Design review of a minibinder against a DUF971 domain

The target was a DUF971 domain-containing protein from Verrucomicrobiaceae.

Target sequence: MIHAPCMASAFAQATVIGNELAIAFADGEELYLPLPMLRRACPCASCQGEPDALGRVVKPVVELGPRAFDLVKIDPIGGYALQFGWGDGHATGLYSFDYLRQLSLLGE

Starting binder sequence: SRRRFLRNIIGDFEKEVGKDSPFVLQLKEVFKREASLLAMVNFIRSWLEKIRSDKDYDRIKAAHDRFQIQ

Folding the sequences together gives this model.
Amino acid sequence: MIHAPCMASAFAQATVIGNELAIAFADGEELYLPLPMLRRACPCASCQGEPDALGRVVKPVVELGPRAFDLVKIDPIGGYALQFGWGDGHATGLYSFDYLRQLSLLGE
Amino acid sequence: SRRRFLRNIIGDFEKEVGKDSPFVLQLKEVFKREASLLAMVNFIRSWLEKIRSDKDYDRIKAAHDRFQIQ
């Protein structure tokens, strides 16, 4: 079994410069992600909406102040995701590394 | 955007300790050899471990700590 690359290339480093986050993994993969894009793509139920009793999902309209785009905390979760804390106190989003990779491709 | 991001790291250190700092010059060489976040961060950490008596140690450490999120 290869120890790192295909199962759980470990999260190694996060660095914020200006409005951009760089994420590095132990195998050398790196992602470059604009913070406003990350915040707007927050996958949590408060940002994306929850199904009602009829199974319908209505995405809430949320106004975001400038502190909503300040990344102030990163918590690695279970080897598969990062939980971000934002300057407005929002911290409910769990971003899988696969999701972050998808976002990095869109940000190109 | 990788290169721009990594150049900005160098720029922040240039503001703190000057373009002619031995630290900045060596960081630029790491960037030239391998433009990767890990290579540059590993170099910064290694410098801080080895060169605690450098006159710029506190400024370099503070700049490094400002953009590290655990």

All structures and effects described here were computed, and none has been confirmed by experiment.

The first variant combined I9M and Q68S, which appeared highly beneficial to predicted binding. In the binder's first helix, Met9 lay against target Ile17 as Ile9 had. In the fourth helix, Ser68 gave up the hydrogen bond from Gln68 to target Gln13 and only grazed Gln13 and Ala14. Flexible methionine may have fitted Ile17 better than a branched side chain did, but neither edit was tested alone. Both were carried forward.

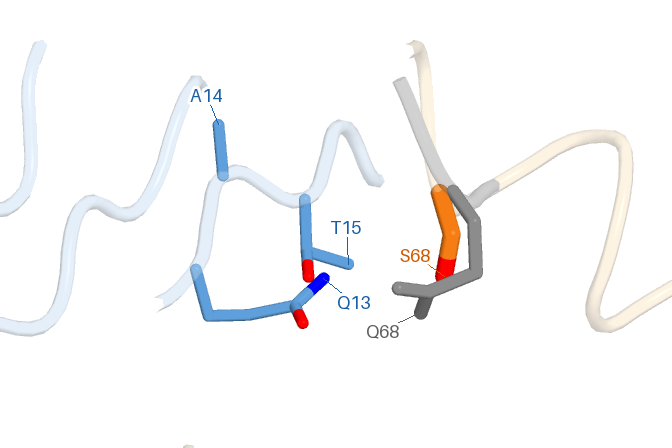
Q68S is shown near target Gln13, Ala14 and Thr15, with the old side chain gray, the new one orange and target residues blue. Only one of the repeated predictions is pictured each time, with dashes for its possible hydrogen bonds; the description keeps to bonds found in a majority of the models.

With the best design so far as the baseline, M9V and S68Q sharply lowered predicted affinity. The binder could no longer be placed reliably on the target. Since Gln68 simply restored a starting residue, one plausible reading was that valine was too short to cover target Ile17 as Met9 had. Neither edit was kept.

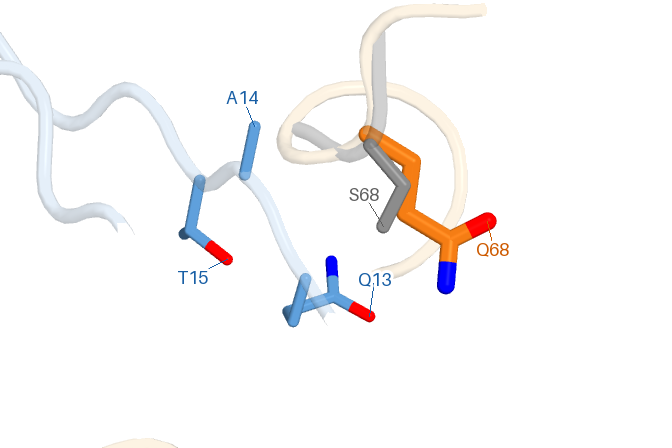
S68Q is shown beside target Gln13, Ala14 and Thr15.

S1D and L38H rendered the modelled binder less sticky toward the target. In the third helix, His38 kept a backbone hydrogen bond with target Glu30 but lost leucine's nonpolar contact with target Ala24. At the binder's N-terminus, Ser1 had brushed target Glu20 and Tyr32, whereas Asp1 brushed only Glu20. Binder Arg2 also lost its salt bridge to Glu30, and binder Leu37 its contact with target Gln13. Either the added acid near target glutamates or the poorer packing could have been responsible, and both edits were dropped.

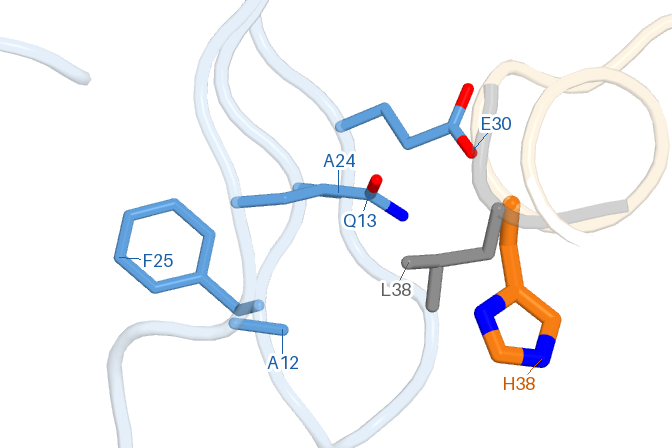
L38H is shown with target Ala12, Gln13, Ala24, Phe25 and Glu30.

R4A and R45V appeared detrimental to predicted binding. Arg4 in the binder's first helix had formed a salt bridge with target Glu20, and Arg45 in the third had donated a hydrogen bond to target Gln13. Neither short, nonpolar replacement stayed in touch with the target. The cost could not be divided between the two lost interactions, and both arginines were retained.

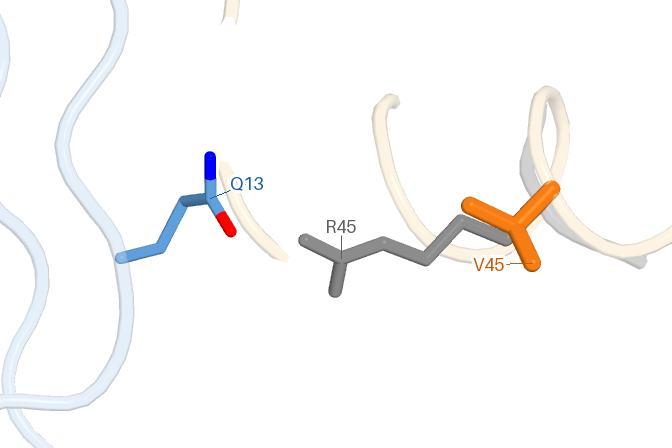
R45V is shown opposite target Gln13.

Relative to the best design so far, F5Y and S68Q lowered computed affinity. Phe5 in the binder's first helix had nestled among target Thr15, Ile17, Glu20, Ala22 and Tyr32. Tyr5 kept most of that packing and added hydrogen bonds to Thr15 and the target backbone from Thr15 to Ile17. Binder Gln68 regained its bond to target Gln13, but binder Leu37 lost contact with Gln13 and Thr15. Accommodating the hydroxyl may have disturbed neighbouring packing by more than the new bonds repaid. The pair was set aside.

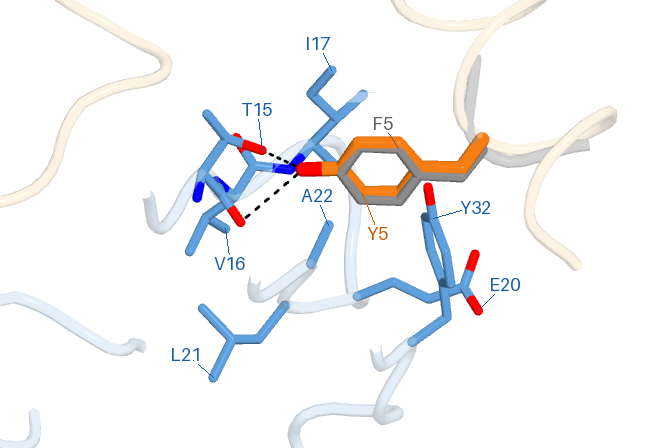
F5Y is shown among target residues including Thr15, Val16, Ile17, Ala22 and Tyr32.

P22E left the binder about as sticky toward the target as before in the prediction. The position lay in the binder's second helix, where neither proline nor glutamate made a lasting contact with the target. That probably explained why so different a side chain mattered so little. Pro22 stayed.

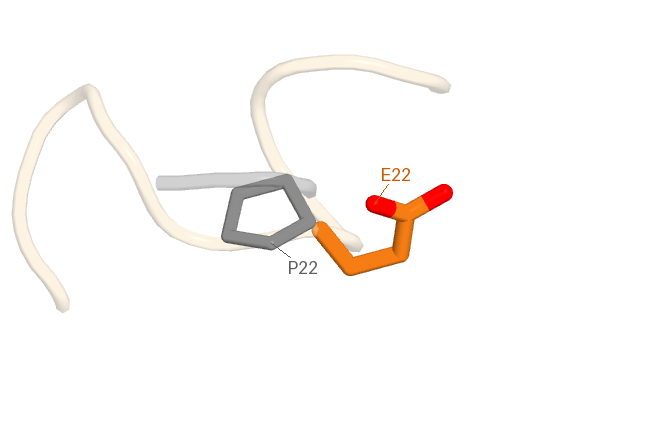
P22E is shown with no target residue close enough to be drawn.

F5H appeared severely detrimental to predicted binding. With histidine in place of binder Phe5, no dependable arrangement of the complex emerged. This single edit suggested that a ring alone was insufficient: the patch around target Ile17, Ala22 and Tyr32 seemed to need the nonpolar surface of phenylalanine, which smaller, more polar histidine could not supply. Phe5 was kept.

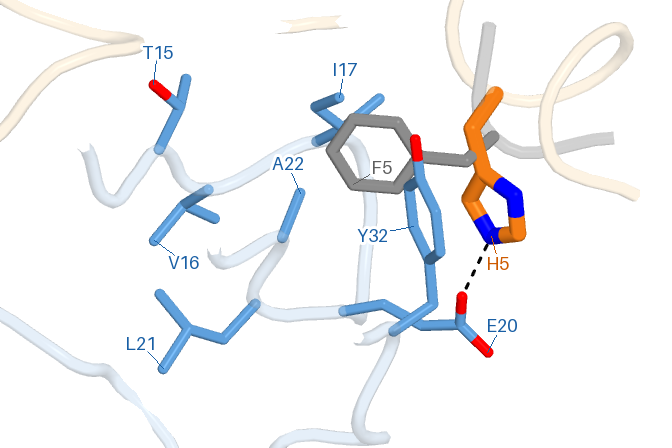
F5H is shown with target residues including Thr15, Ile17, Glu20, Ala22 and Tyr32.

Against the best design so far, L37E and R45M greatly lowered expected affinity. Leu37 in the binder's third helix had touched target Gln13, Thr15, Ala22, Ala24 and Glu30, while binder Arg45 had bonded to Gln13. The variant's position on the target was too uncertain to read contacts from. Glutamate would probably have buried a charge beside the alanines and faced repulsion from Glu30, and methionine could not donate arginine's hydrogen bond. Both edits were discarded.

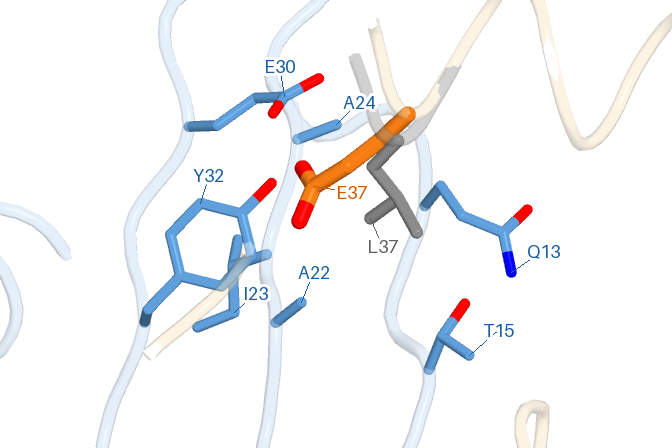
L37E is shown near target Gln13, Thr15, Ala22, Ala24 and Glu30, with the variant laid onto the earlier design's pose.

S68Q and I69V made the modelled binder stickier toward the target. Binder Gln68 replaced serine's glancing contacts with a hydrogen bond to target Gln13. In the binder's terminal loop, Val69 kept isoleucine's contacts with target Val16, Val72, Lys73 and Ile74 and added Leu71, perhaps because it settled more closely into that largely nonpolar patch. S68Q had also been part of two poorer variants, so its bond did not guarantee a gain, although valine's share was not isolated either. Both edits joined Met9 in the best design so far.

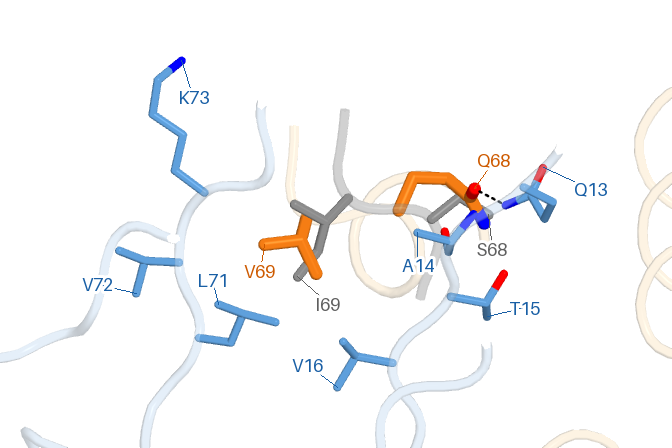
I69V and S68Q are shown with target Gln13 to Val16 and Leu71 to Lys73.

V41Q and V69W appeared strongly detrimental to computed binding. In the binder's third helix, Gln41 rested on target Gln13 as valine had. Trp69, however, left the patch that Val69 had occupied and lay on target Thr15, suggesting that it was too bulky to fit. Binder Phe67 gained a backbone hydrogen bond with Thr15, and binder Gln70 reached target Ala14 and Ile74. Meanwhile Gln13 lost its hydrogen bonds from binder Arg45 and Gln68 and its contact with binder Leu37. Both valines stayed.

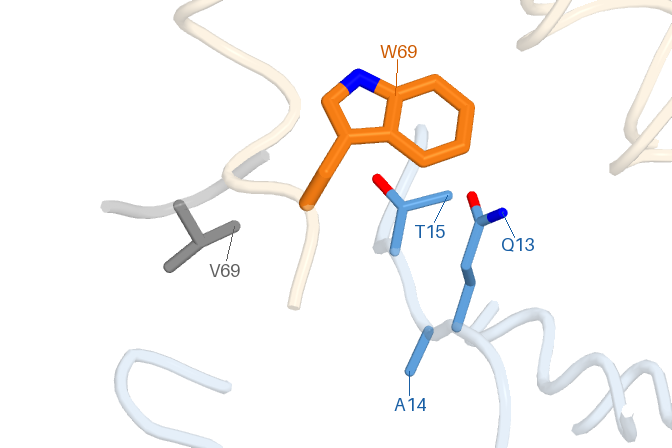
V69W is shown near target Gln13, Ala14 and Thr15, with the old binder laid onto the new pose.

Compared with the best design so far, R4M and F5A lowered predicted affinity by a wide margin. Binder Met4 lost arginine's salt bridge to target Glu20, and binder Ala5 lost all of phenylalanine's packing. Neither held a consistent contact, and the binder sat differently on the target. The original pair probably anchored the first helix, and it was retained.

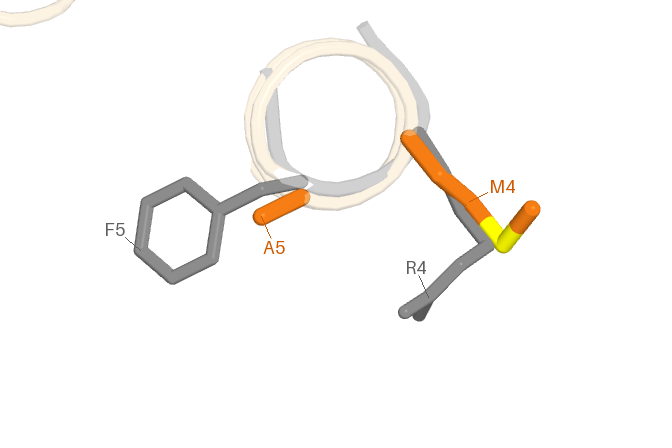
F5A and R4M are shown with the old binder laid onto the new pose and no target residue near enough to be drawn.

L37F and F67Y rendered the binder far less sticky in the prediction. No trustworthy binding geometry remained. Binder Leu37 had fitted against target Gln13, Thr15, Ala22 and Ala24, while Phe67 in the binder's fourth helix had leaned on target Ile17 and paired its backbone with that of target Val16. A rigid ring may have crowded the first site, or a hydroxyl may have suited the second poorly. Neither edit was adopted.

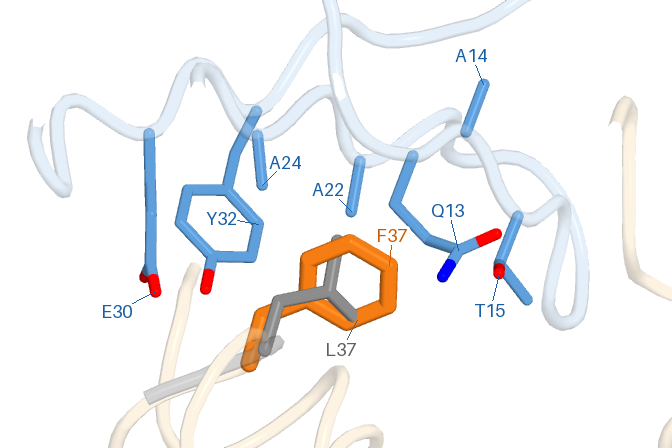
L37F is shown among target residues including Gln13, Thr15, Ala22, Ala24 and Glu30.

Q68W and V69W appeared very harmful to modelled binding. Binder Trp68 traded glutamine's hydrogen bond to target Gln13 for contact with target Thr15. Binder Trp69 only skimmed target Gln13 and Ala14, and binder Leu37 lost touch with Gln13. In both variants containing Trp69, that residue had left the patch around target Val16 and Ile74, which strengthened the inference that room there was limited. The edits were dropped.

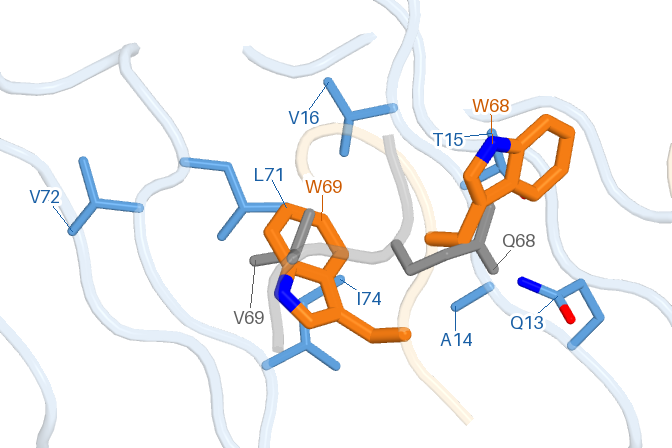
V69W and Q68W are shown with target Gln13 to Val16, Leu71, Val72 and Ile74, with the old binder laid onto the new pose.

Taking the best design so far as the baseline, R2D steeply lowered predicted affinity. Asp2 in the binder's first helix still touched target Tyr32, but arginine's salt bridge to target Glu30 was gone. The edit removed an attraction and probably introduced repulsion from the same glutamate. Because it was made alone, it gave the clearest evidence for a positive charge at this end of the binder. Arg2 was kept.

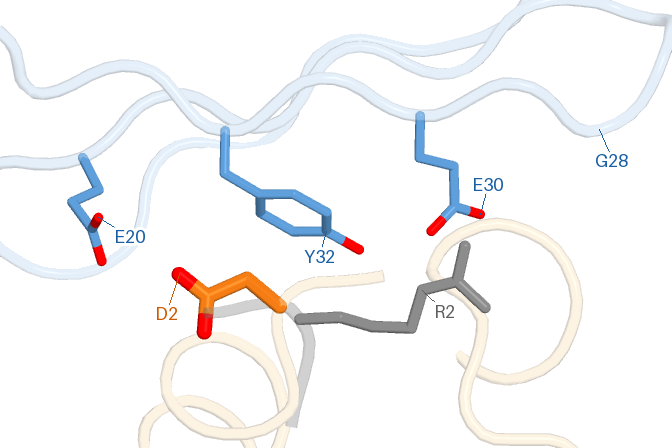
R2D is shown with target Glu20, Gly28, Glu30 and Tyr32.

L37T and L38Y left the modelled binder less sticky toward the target. Binder Thr37 kept contact with target Thr15 and Ala22 and added hydrogen bonds to target Glu30 and Tyr32, but no longer reached Gln13 or Ala24. Binder Tyr38 lay on target Gln13 and Ala24, where leucine had covered Ala12 and Ala24. Binder Arg45 and Gln68 both lost their bonds to Gln13. The new polar contacts apparently did not make up for these losses, and both leucines stayed.

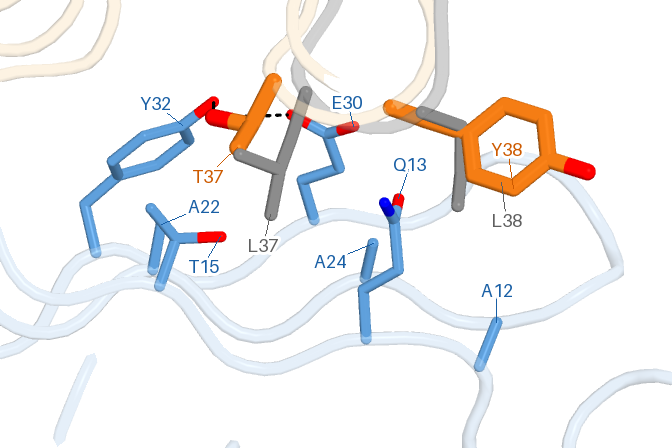
L37T and L38Y are shown with target Ala12, Gln13, Thr15, Ala22, Ala24, Glu30 and Tyr32.

S36N and Q70L, both in binder loops, appeared detrimental to predicted binding. Asn36 made only marginal contact with target Glu30, as serine had. Leu70 settled against target Ile74, which glutamine had merely brushed. Such a nonpolar pairing would ordinarily be favorable, so the contacts did not explain the result. Neither edit was carried forward.

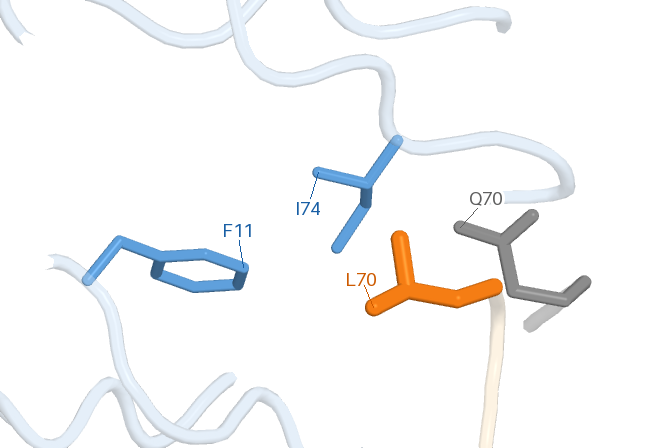
Q70L is shown beside target Phe11 and Ile74.

Set against the best design so far, D12A raised computed affinity. Asp12 in the binder's first helix had just reached target Ile17, whereas Ala12 made no persistent contact. Elsewhere, binder Gln68 gained contact with target Thr15. Removing a charge next to nonpolar Ile17 may have helped, as may alanine's preference for helices, but the contacts alone did not settle the reason. The edit was kept.

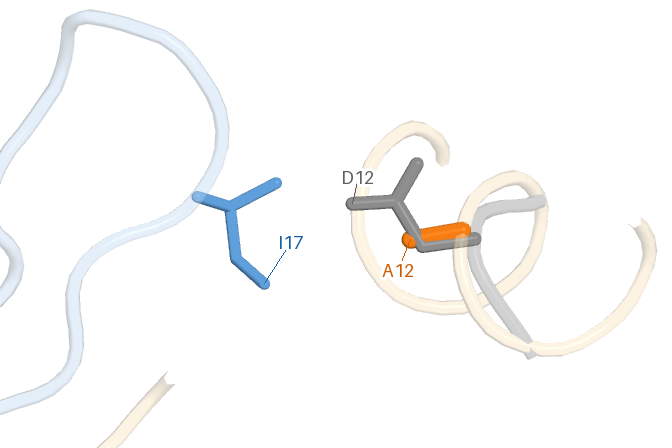
D12A is shown near target Ile17.

That variant was the best design overall, with a confidently modelled interface and far better predicted binding than the start. It carried I9M, D12A and I69V, position 68 having returned to glutamine.

Final binder sequence: SRRRFLRNMIGAFEKEVGKDSPFVLQLKEVFKREASLLAMVNFIRSWLEKIRSDKDYDRIKAAHDRFQVQ

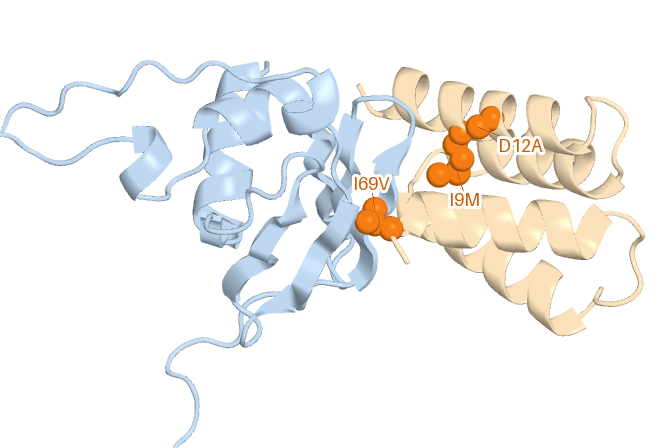
The whole final complex is shown with the target pale blue, the binder pale orange and the side chains that differ from the start as orange spheres.

The predictions favored a binder that covered the target's strands with closely fitting nonpolar side chains. Binder Phe5 occupied the patch around target Ile17, Ala22 and Tyr32, with binder Met9 and Phe67 also meeting Ile17. Binder Leu37 and Leu38 together covered target Ala12, Ala22 and Ala24, and a small aliphatic residue at binder position 69 suited the site by target Val16 and Ile74. Of these preferences, only the one for Phe5 was supported by a single edit, and the others were inferred from pairs.

Around that core, the predictions favored arginines at binder positions 2 and 4, facing target Glu30 and Glu20 respectively. They also favored long hydrogen bond donors at positions 45 and 68 for target Gln13, with binder Val41 alongside, and alanine over aspartate at position 12. They argued against an acid at position 2 and histidine at position 5. Less directly, they argued against tyrosine or alanine at 5, valine at 9, polar or aromatic replacements at 37 and 38, and tryptophan at 69. Variants that gained hydrogen bonds while giving up established packing were predicted to bind less well.